# Nanobody design against a Pseudonocardiaceae beta/gamma crystallin domain-containing protein

Target sequence, possibly one domain of the protein: MEFGVKIFLRRCGALVAAAVTATVVNPGTAAAIDQVPCNSDEFVRVRMHYENQKDRDYCYANGGEEIWNGRWWVTRIWTGNNRVQWFGDSRWQPSQPINKWTTMRWPNHPGGVRINGIRIV

Starting nanobody, numbered sequentially rather than by an antibody scheme: QVQLQESGGGLVQAGGSLRLSCKASGIILKNFLLTWYRQAPGKERELVALITTLGRTETVDSVKGRFTISRDNVQNTVYLEMNNLKPEDTAVYYCNAASWDTDLDYWGQGTQVTVSS

Modelled complex:
């Protein structure tokens, strides 16, 4: 299972093999961020729309980050059981991640703000 | 009109117990993340305990094993049972109802808990 191990280590950390997990030289790997169904208040939940489309909700779990290509507008972020940064103005912000169980809103920007990524720390 | 009303606070000696209640009107609490916060004078408000919409509970380390959060969906009420109280637990206790689906959290007005030595 060397192929899977190698890919796992490059995406999540180190080989022989990802799953493996697991040797003296492979202590453990960071999970990649996962998009998940929005069925729990434990998950990060981002309300956003592409261009001028209607808002939809996108939920995320596990540590890591995702970048969204194109003109995304974020109107709301719920952190759930996670500490969170967003990618905007060409940087991950805020420098002190948003605490768990927090809703981030932009009331002066009802159409949302330009954000192109989410990070669970 | 949404209202959260805390009750059950008061003066108690160290080692004693209190049960705080937060009764809601205008919302159905089972659809909300429910949190107890506390704020001592001159300090920032801090999370104490929460119960998720799916029923998982969490308490901060400083009160773990002493405080228990629970919800009664029939009475539309969230509780905080506080045992083995310490002077450091002295604060105003607030209930909070949060939903990702609303524009604002809902807050009660608070109830004072004072623990004397």
């Amino acid at each position: 299972m060397e192929f899977g191990v190698k890919i796992f280590l490059r995406r999540c950390g180190a080989l022989v093999a990802a799953a493996v997990t697991a040797t003296v030289v492979n202590p453990g790997t960071a999970a990649a961020i996962d998009q998940v169904p929005c069925n729990s208040d434990e998950f990060v939940r981002v309300r956003m729309h592409y261009e001028n489309q209607k808002d939809r909700d996108y939920c995320y779990a596990n540590g890591g980050e995702e970048i969204w290509n194109g003109r995304w507008w974020v109107t709301r972020i719920w952190t759930g059981n996670n500490r969170v940064q967003w990618f905007g103005d060409s940087r991950w912000q805020p420098s002190q991640p948003i605490n768990k169980w927090t809703t981030m809103r932009w009331p002066n920007h009802p159409g949302g703000v330009r954000i192109n990524g989410i990070r669970i720390v | 009109q949404v209202q959260l009303q805390e009750s059950g606070g008061g003066l108690v000696q160290a080692g004693g117990s209190l049960r705080l209640s937060c009764k809601a009107s205008g919302i159905i609490l089972k659809n909300f993340l429910l949190t107890w916060y506390r704020q001592a004078p001159g300090k920032e408000r801090e999370l104490v305990a929460l119960i998720t919409t799916l029923g998982r509970t969490e308490t901060v380390d400083s009160v773990k094993g002493r405080f228990t959060i629970s919800r009664d969906n029939v009475q539309n009420t969230v509780y905080l049972e506080m045992n083995n109280l310490k002077p450091e637990d002295t604060a105003v206790y607030y209930c909070n109802a949060a939903s990702w689906d609303t524009d604002l959290d809902y807050w009660g007005q608070g109830t004072q808990v004072t623990v004397s030595s």

All structures and binding effects here are predictions; none of these binders has been made or tested.

## Round 1: F32Y + S99N + W100R

In the starting binder, CDR3's W100 lies against target R45, R47, D57 and W78, and its backbone hydrogen-bonds to target R76. F32 and S99 make no lasting contact.

The result is a predicted gain, and this becomes the running best. R100 still packs against target R45 and W78, and hydrogen-bonds to target R47 and the backbone of target D41. Binder L47 and E58 now reach target W101, and T52 reaches target D41, while CDR3 gives up backbone bonds to target R76 and R105. Arginine's long, polar side chain may help reseat the loop, though the three mutations cannot be separated.

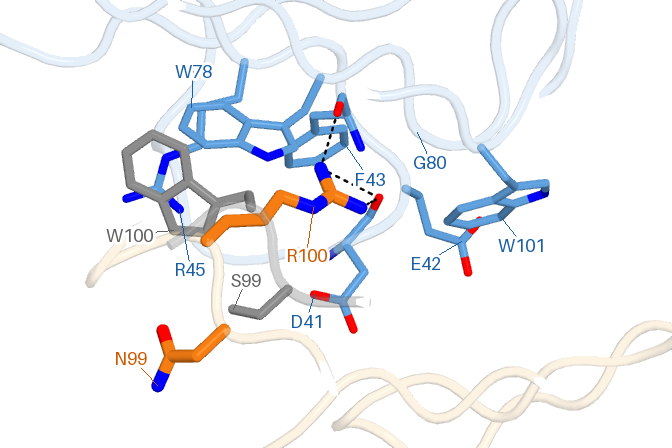
W100R and S99N near target D41, R45 and W78, with old side chains gray, new ones orange and target residues blue. Here and below, any dashes link polar atoms that lie close in one sampled model; the discussion ignores those that don't recur across predictions.

## Round 2: N31D + L33F

Both positions are in CDR1. N31 has no stable contact, and L33 only grazes target D41 and W101.

A large predicted loss follows. F33 presses against both target residues and D31 stays uninvolved, but binder D105 loses its salt bridge to target R105. The bulkier ring may nudge the binder out of place.

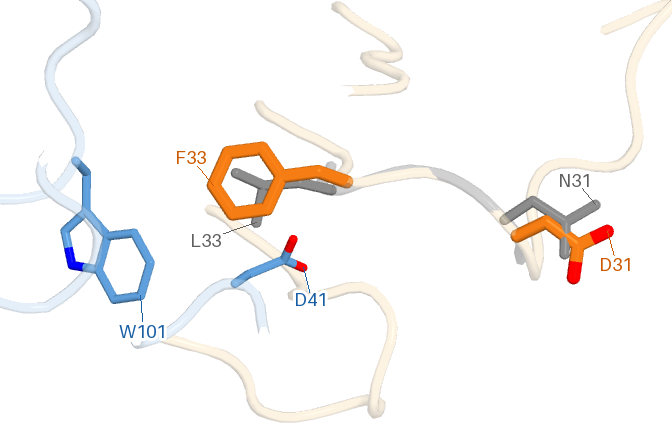
L33F and N31D, with target D41 and W101.

## Round 3: L34V + A98L

Neither L34 in CDR1 nor A98 in CDR3 touches the target consistently in the running best.

The pair brings a predicted gain and is carried forward. L98 brushes target W78 and T103, binder R56 now packs against target E42, and V34 makes no contact. Leucine may fill a little space beside the tryptophan, although V34 could also contribute from within the fold.

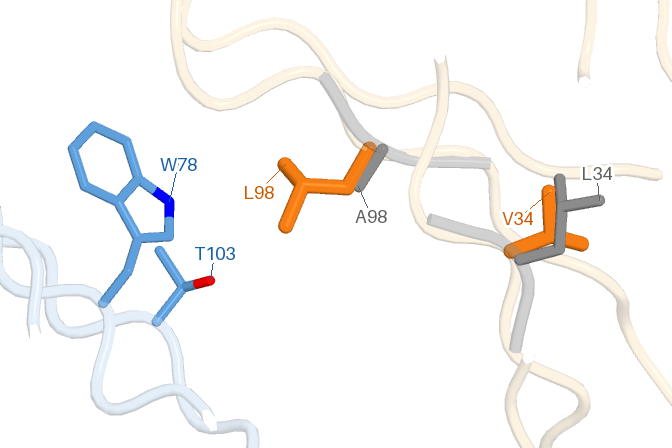
A98L and L34V, with target W78 and T103.

## Round 4: L50M

L50, in CDR2, rests against target W101.

This modest swap produces a large predicted loss. M50 still meets the tryptophan and neighboring binder residues add packing, so the contacts do not explain the result. Leucine's compact, branched shape may simply fit better.

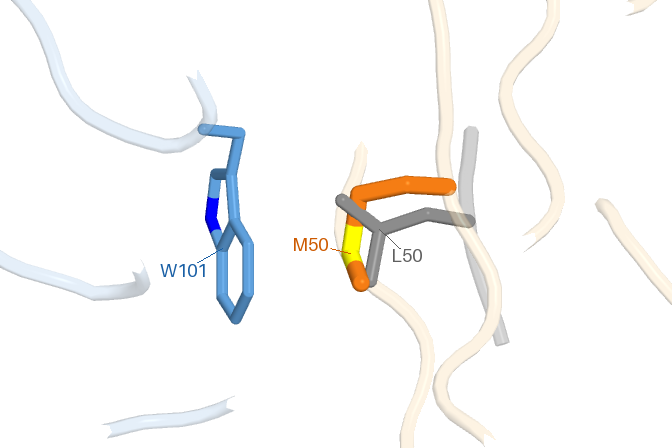
L50M beside target W101.

## Round 5: L54F + E58Y + L98F

In CDR2, L54 skims target N39, S40 and D41, while E58 packs against and hydrogen-bonds to target W101. L98 lightly touches target W78 and T103.

The predicted loss is large, and the binder has no reliable placement on the target. Three aromatic rings may be too bulky, or the glutamate's hydrogen bond may be missed.

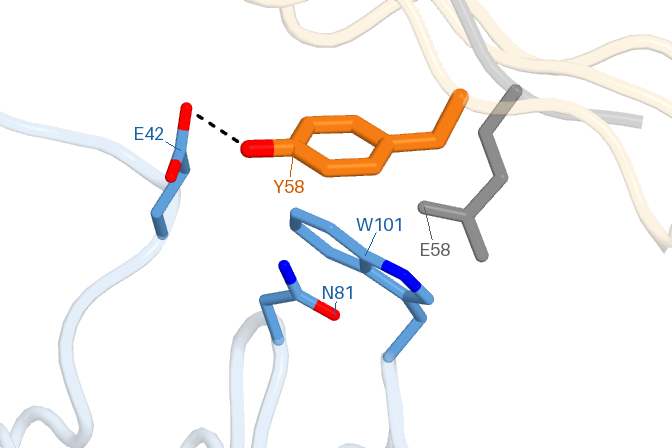
E58Y with target E42, N81 and W101.

## Round 6: L33I + T52V + R56Y

Binder L33 contacts target W101, T52 lies against target D41, and R56 forms a salt bridge with target E42.

Together they give a large predicted loss. I33 shifts to target D41, V52 touches target D41 and W101, and Y56 packs against target E42 and W101. The salt bridge is gone, and the added packing probably compensates poorly beside these acidic residues.

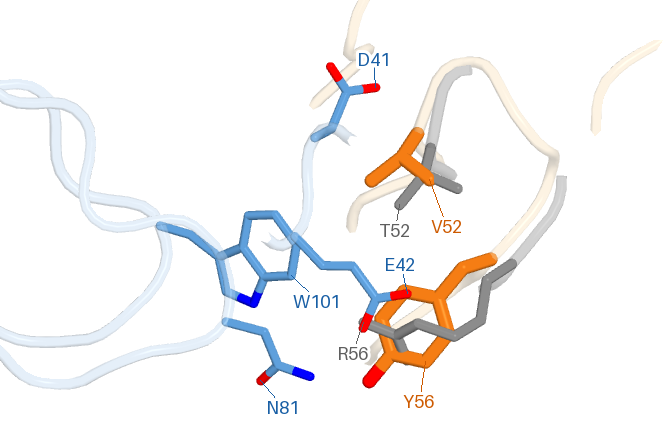
R56Y and T52V with target D41, E42 and W101.

## Round 7: N31D

This round tries one mutation from round 2 alone. Binder N31 has no steady partner on the target.

The prediction is essentially unchanged, and the running best stays. D31 makes no contact either. That points to L33F as the likely cause of round 2's loss, though the background has since changed slightly.

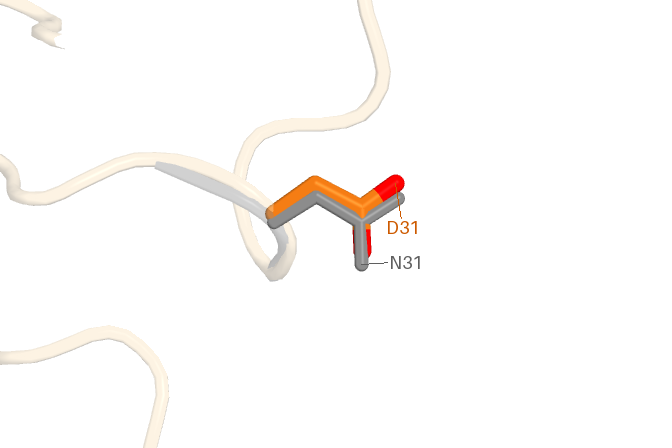
N31D, with no target residue near enough to draw.

## Round 8: E58D + L98Y + D101Q

Binder E58 hydrogen-bonds to target W101, and L98 grazes target W78 and T103. Binder D101 forms a salt bridge with target R45 and a backbone bond to target R47, but sits near the like-charged target D57.

No dependable pose emerges, and the predicted loss is large. Aspartate may be too short to reach the tryptophan, tyrosine may crowd position 98, and glutamine lacks the charge. Which matters most is unknown.

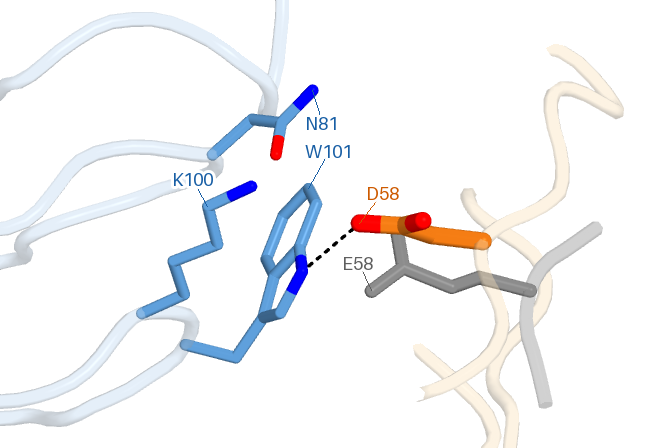
E58D with target N81, K100 and W101.

## Round 9: L50Y

The mutation puts an aromatic ring in place of binder L50, which packs against target W101.

It causes a large predicted loss. The binder adopts a different pose, with Y50 against target V36 and P37. Tyrosine probably does not fit the original site; together with round 4, this suggests a need for leucine's particular shape.

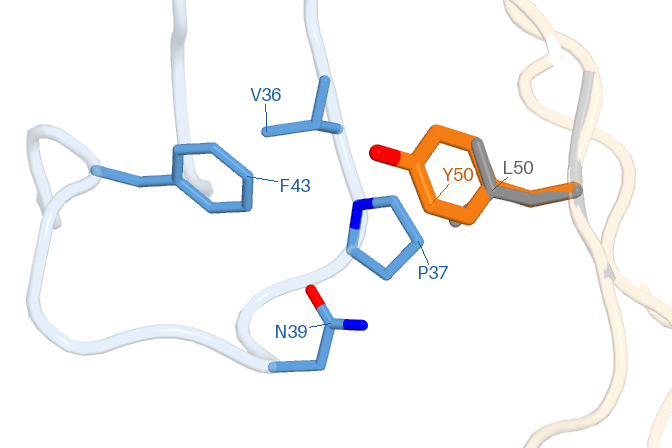
L50Y with target V36, P37, N39 and F43, the old and new binders superimposed.

## Round 10: D103W

D103, in CDR3, forms a salt bridge with target R76 and packs against target R76 and W78.

The outcome is a large predicted loss. W103 spreads across target R45, R47, R76, W78 and T103, but the salt bridge disappears and binder R100 loses its hold on target R45 and R47. This arginine-rich patch appears to favor a small acid over a broad ring.

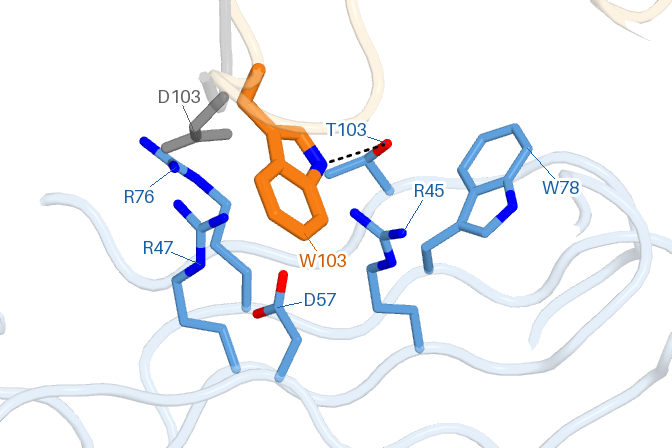
D103W among target R45, R47, R76, W78 and T103.

## Round 11: R100V + D101A

Binder R100 packs against target D41, R45 and W78 and hydrogen-bonds to target F43 and R47. Binder D101 pairs with target R45, bonds to target R47 through its backbone, and lies near target D57.

There is no appreciable predicted change, so the running best is kept. V100 packs against target D41 and W78 and makes a backbone bond to target R76, while A101 retains the bond to target R47. Binder L33 and L98 also settle against target W78. Better packing and relief from the repulsion with target D57 may offset the lost salt bridge.

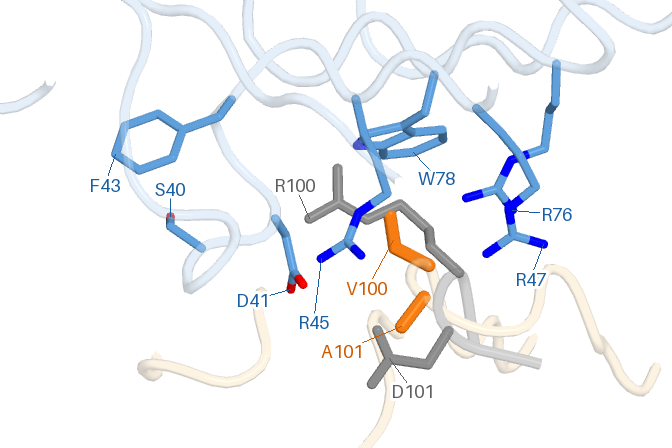
R100V and D101A with target D41, R45, R47, R76 and W78.

## Round 12: L54Y + R56I + E58R

All three are in CDR2. L54 skims target N39 to D41, R56 pairs with target E42, and E58 hydrogen-bonds to target W101.

The variant shows a large predicted loss and cannot be placed with confidence. Removing the charge at 56 and reversing it at 58 probably undoes this loop's polar anchoring, though Y54 may share the blame.

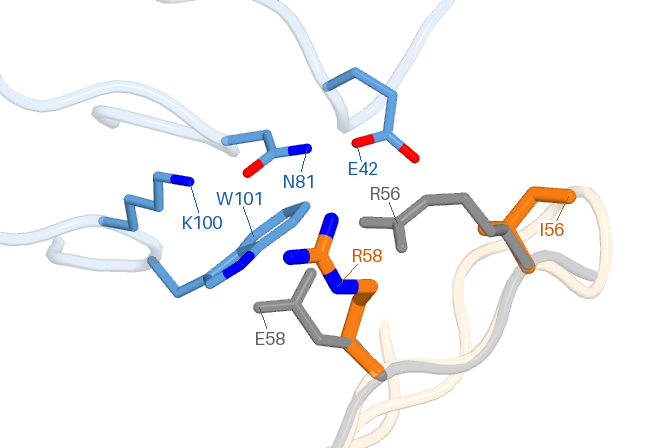
E58R and R56I overlaid on the earlier design's pose, with target E42, K100 and W101.

## Round 13: L33F + T52I + E58T

Binder L33 and E58 both contact target W101, and T52 rests against target D41.

The predicted loss is large, and the pose changes. F33 lands on target F8 and P37, I52 on target D34, and T58 on target F43 and A61. Reshaping several residues around target W101 at once may spoil the original fit.

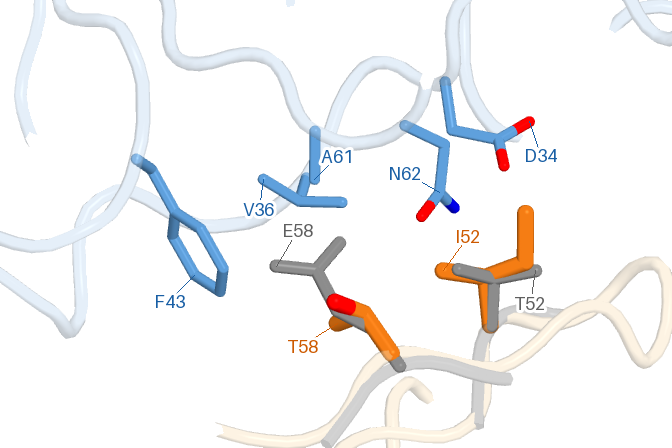
E58T and T52I with target D34, F43 and A61, the old and new binders superimposed.

## Round 14: L104S

L104 sits between two aspartates in CDR3 and makes no sustained contact with the target.

Serine yields a predicted gain and joins the running best. S104 makes no contact either, but binder D101 is no longer close to target D57. The effect is probably indirect: a small polar residue may let the loop relax away from that repulsion.

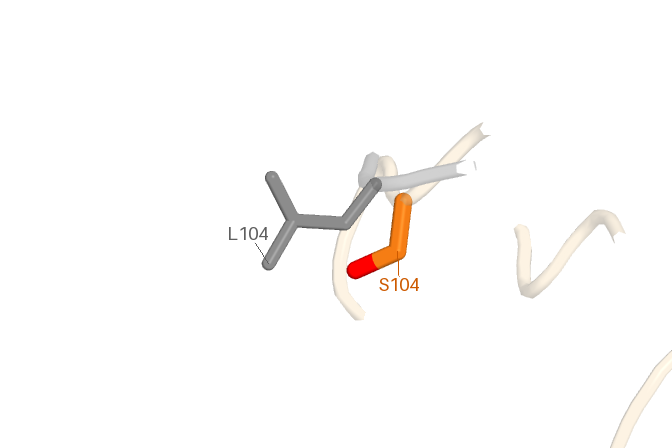
L104S, with no target residue close enough to show.

## Round 15: R100F + D105Q

Binder R100 now hydrogen-bonds to the backbone of target S40 and F43 and packs against target D41, W78 and the like-charged R45. Binder D105 forms a salt bridge with target R105.

A large predicted loss results. F100 packs against target R45, R76 and W78 but drops the bonds to target S40 and F43. Q105 has no steady contact, and binder D101 loses its bond to target R47. Since position 100 tolerated valine in round 11, the missing salt bridge is a plausible cause, but the ring may also disturb the loop.

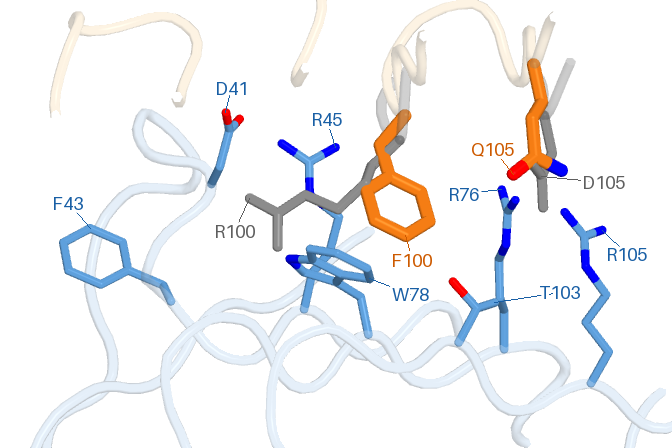
R100F and D105Q with target R45, R76, W78 and R105.

## Round 16: L98V + D103S

Binder L98 grazes target W78 and T103. Binder D103 bridges target R76 and R105 by charge and packs against target W78.

This pair gives a predicted loss. V98 only brushes target W78, S103 hydrogen-bonds to target R47, and binder R100 gains a salt bridge to target D41. These apparently cannot replace the aspartate's charge pairing, consistent with round 10, though the smaller valine may also contribute.

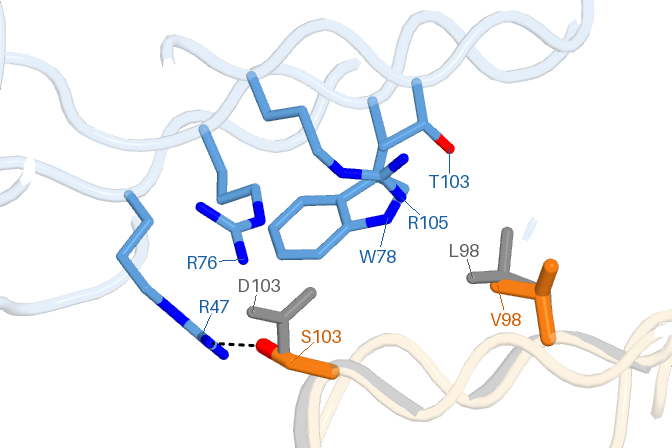
D103S and L98V with target R47, R76, W78 and R105.

## What the target wants from a binder

The best design is that of round 14, carrying F32Y + L34V + A98L + S99N + W100R + L104S. It has a confidently modelled interface and a large predicted gain over the start.

Final sequence: QVQLQESGGGLVQAGGSLRLSCKASGIILKNYLVTWYRQAPGKERELVALITTLGRTETVDSVKGRFTISRDNVQNTVYLEMNNLKPEDTAVYYCNALNRDTDSDYWGQGTQVTVSS

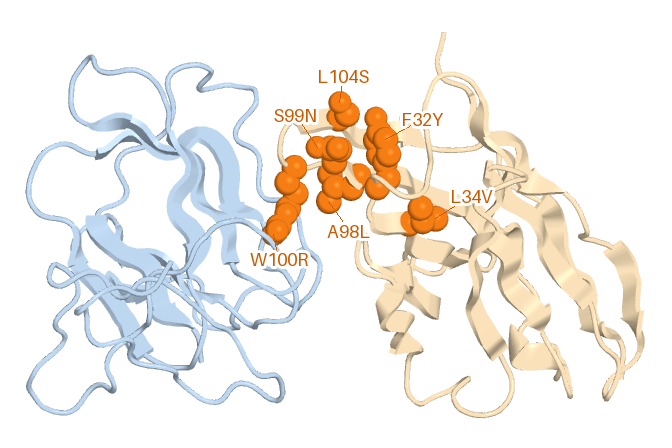
The whole final complex, with the target pale blue, the binder pale orange and side chains that differ from the start as orange spheres.

Around target W101, the predictions favor leucines at binder positions 33, 47 and 50, with E58 as a hydrogen-bond partner. Position 50 accepts neither methionine nor tyrosine. Every variant that changes 33 or 58 does much worse, although always alongside other mutations.

At the target's acidic loop, the favored design keeps polar partners: binder T52 and T53 against target D41, with T53 hydrogen-bonding, and binder R56 paired with target E42.

Across the target's arginines, the predictions favor acids in CDR3, most clearly D103 facing target R76 and R105, and probably D105 facing target R105. Binder R100 and D101 engage target R45 and R47, but valine and alanine together do about as well. Leucine at 98 and serine at 104 are worth keeping, despite little or no direct contact.

Avoid crowding this interface with aromatic rings or trading the charges at binder 56, 103 and 105 for packing. Here, more contact often comes with weaker predicted binding.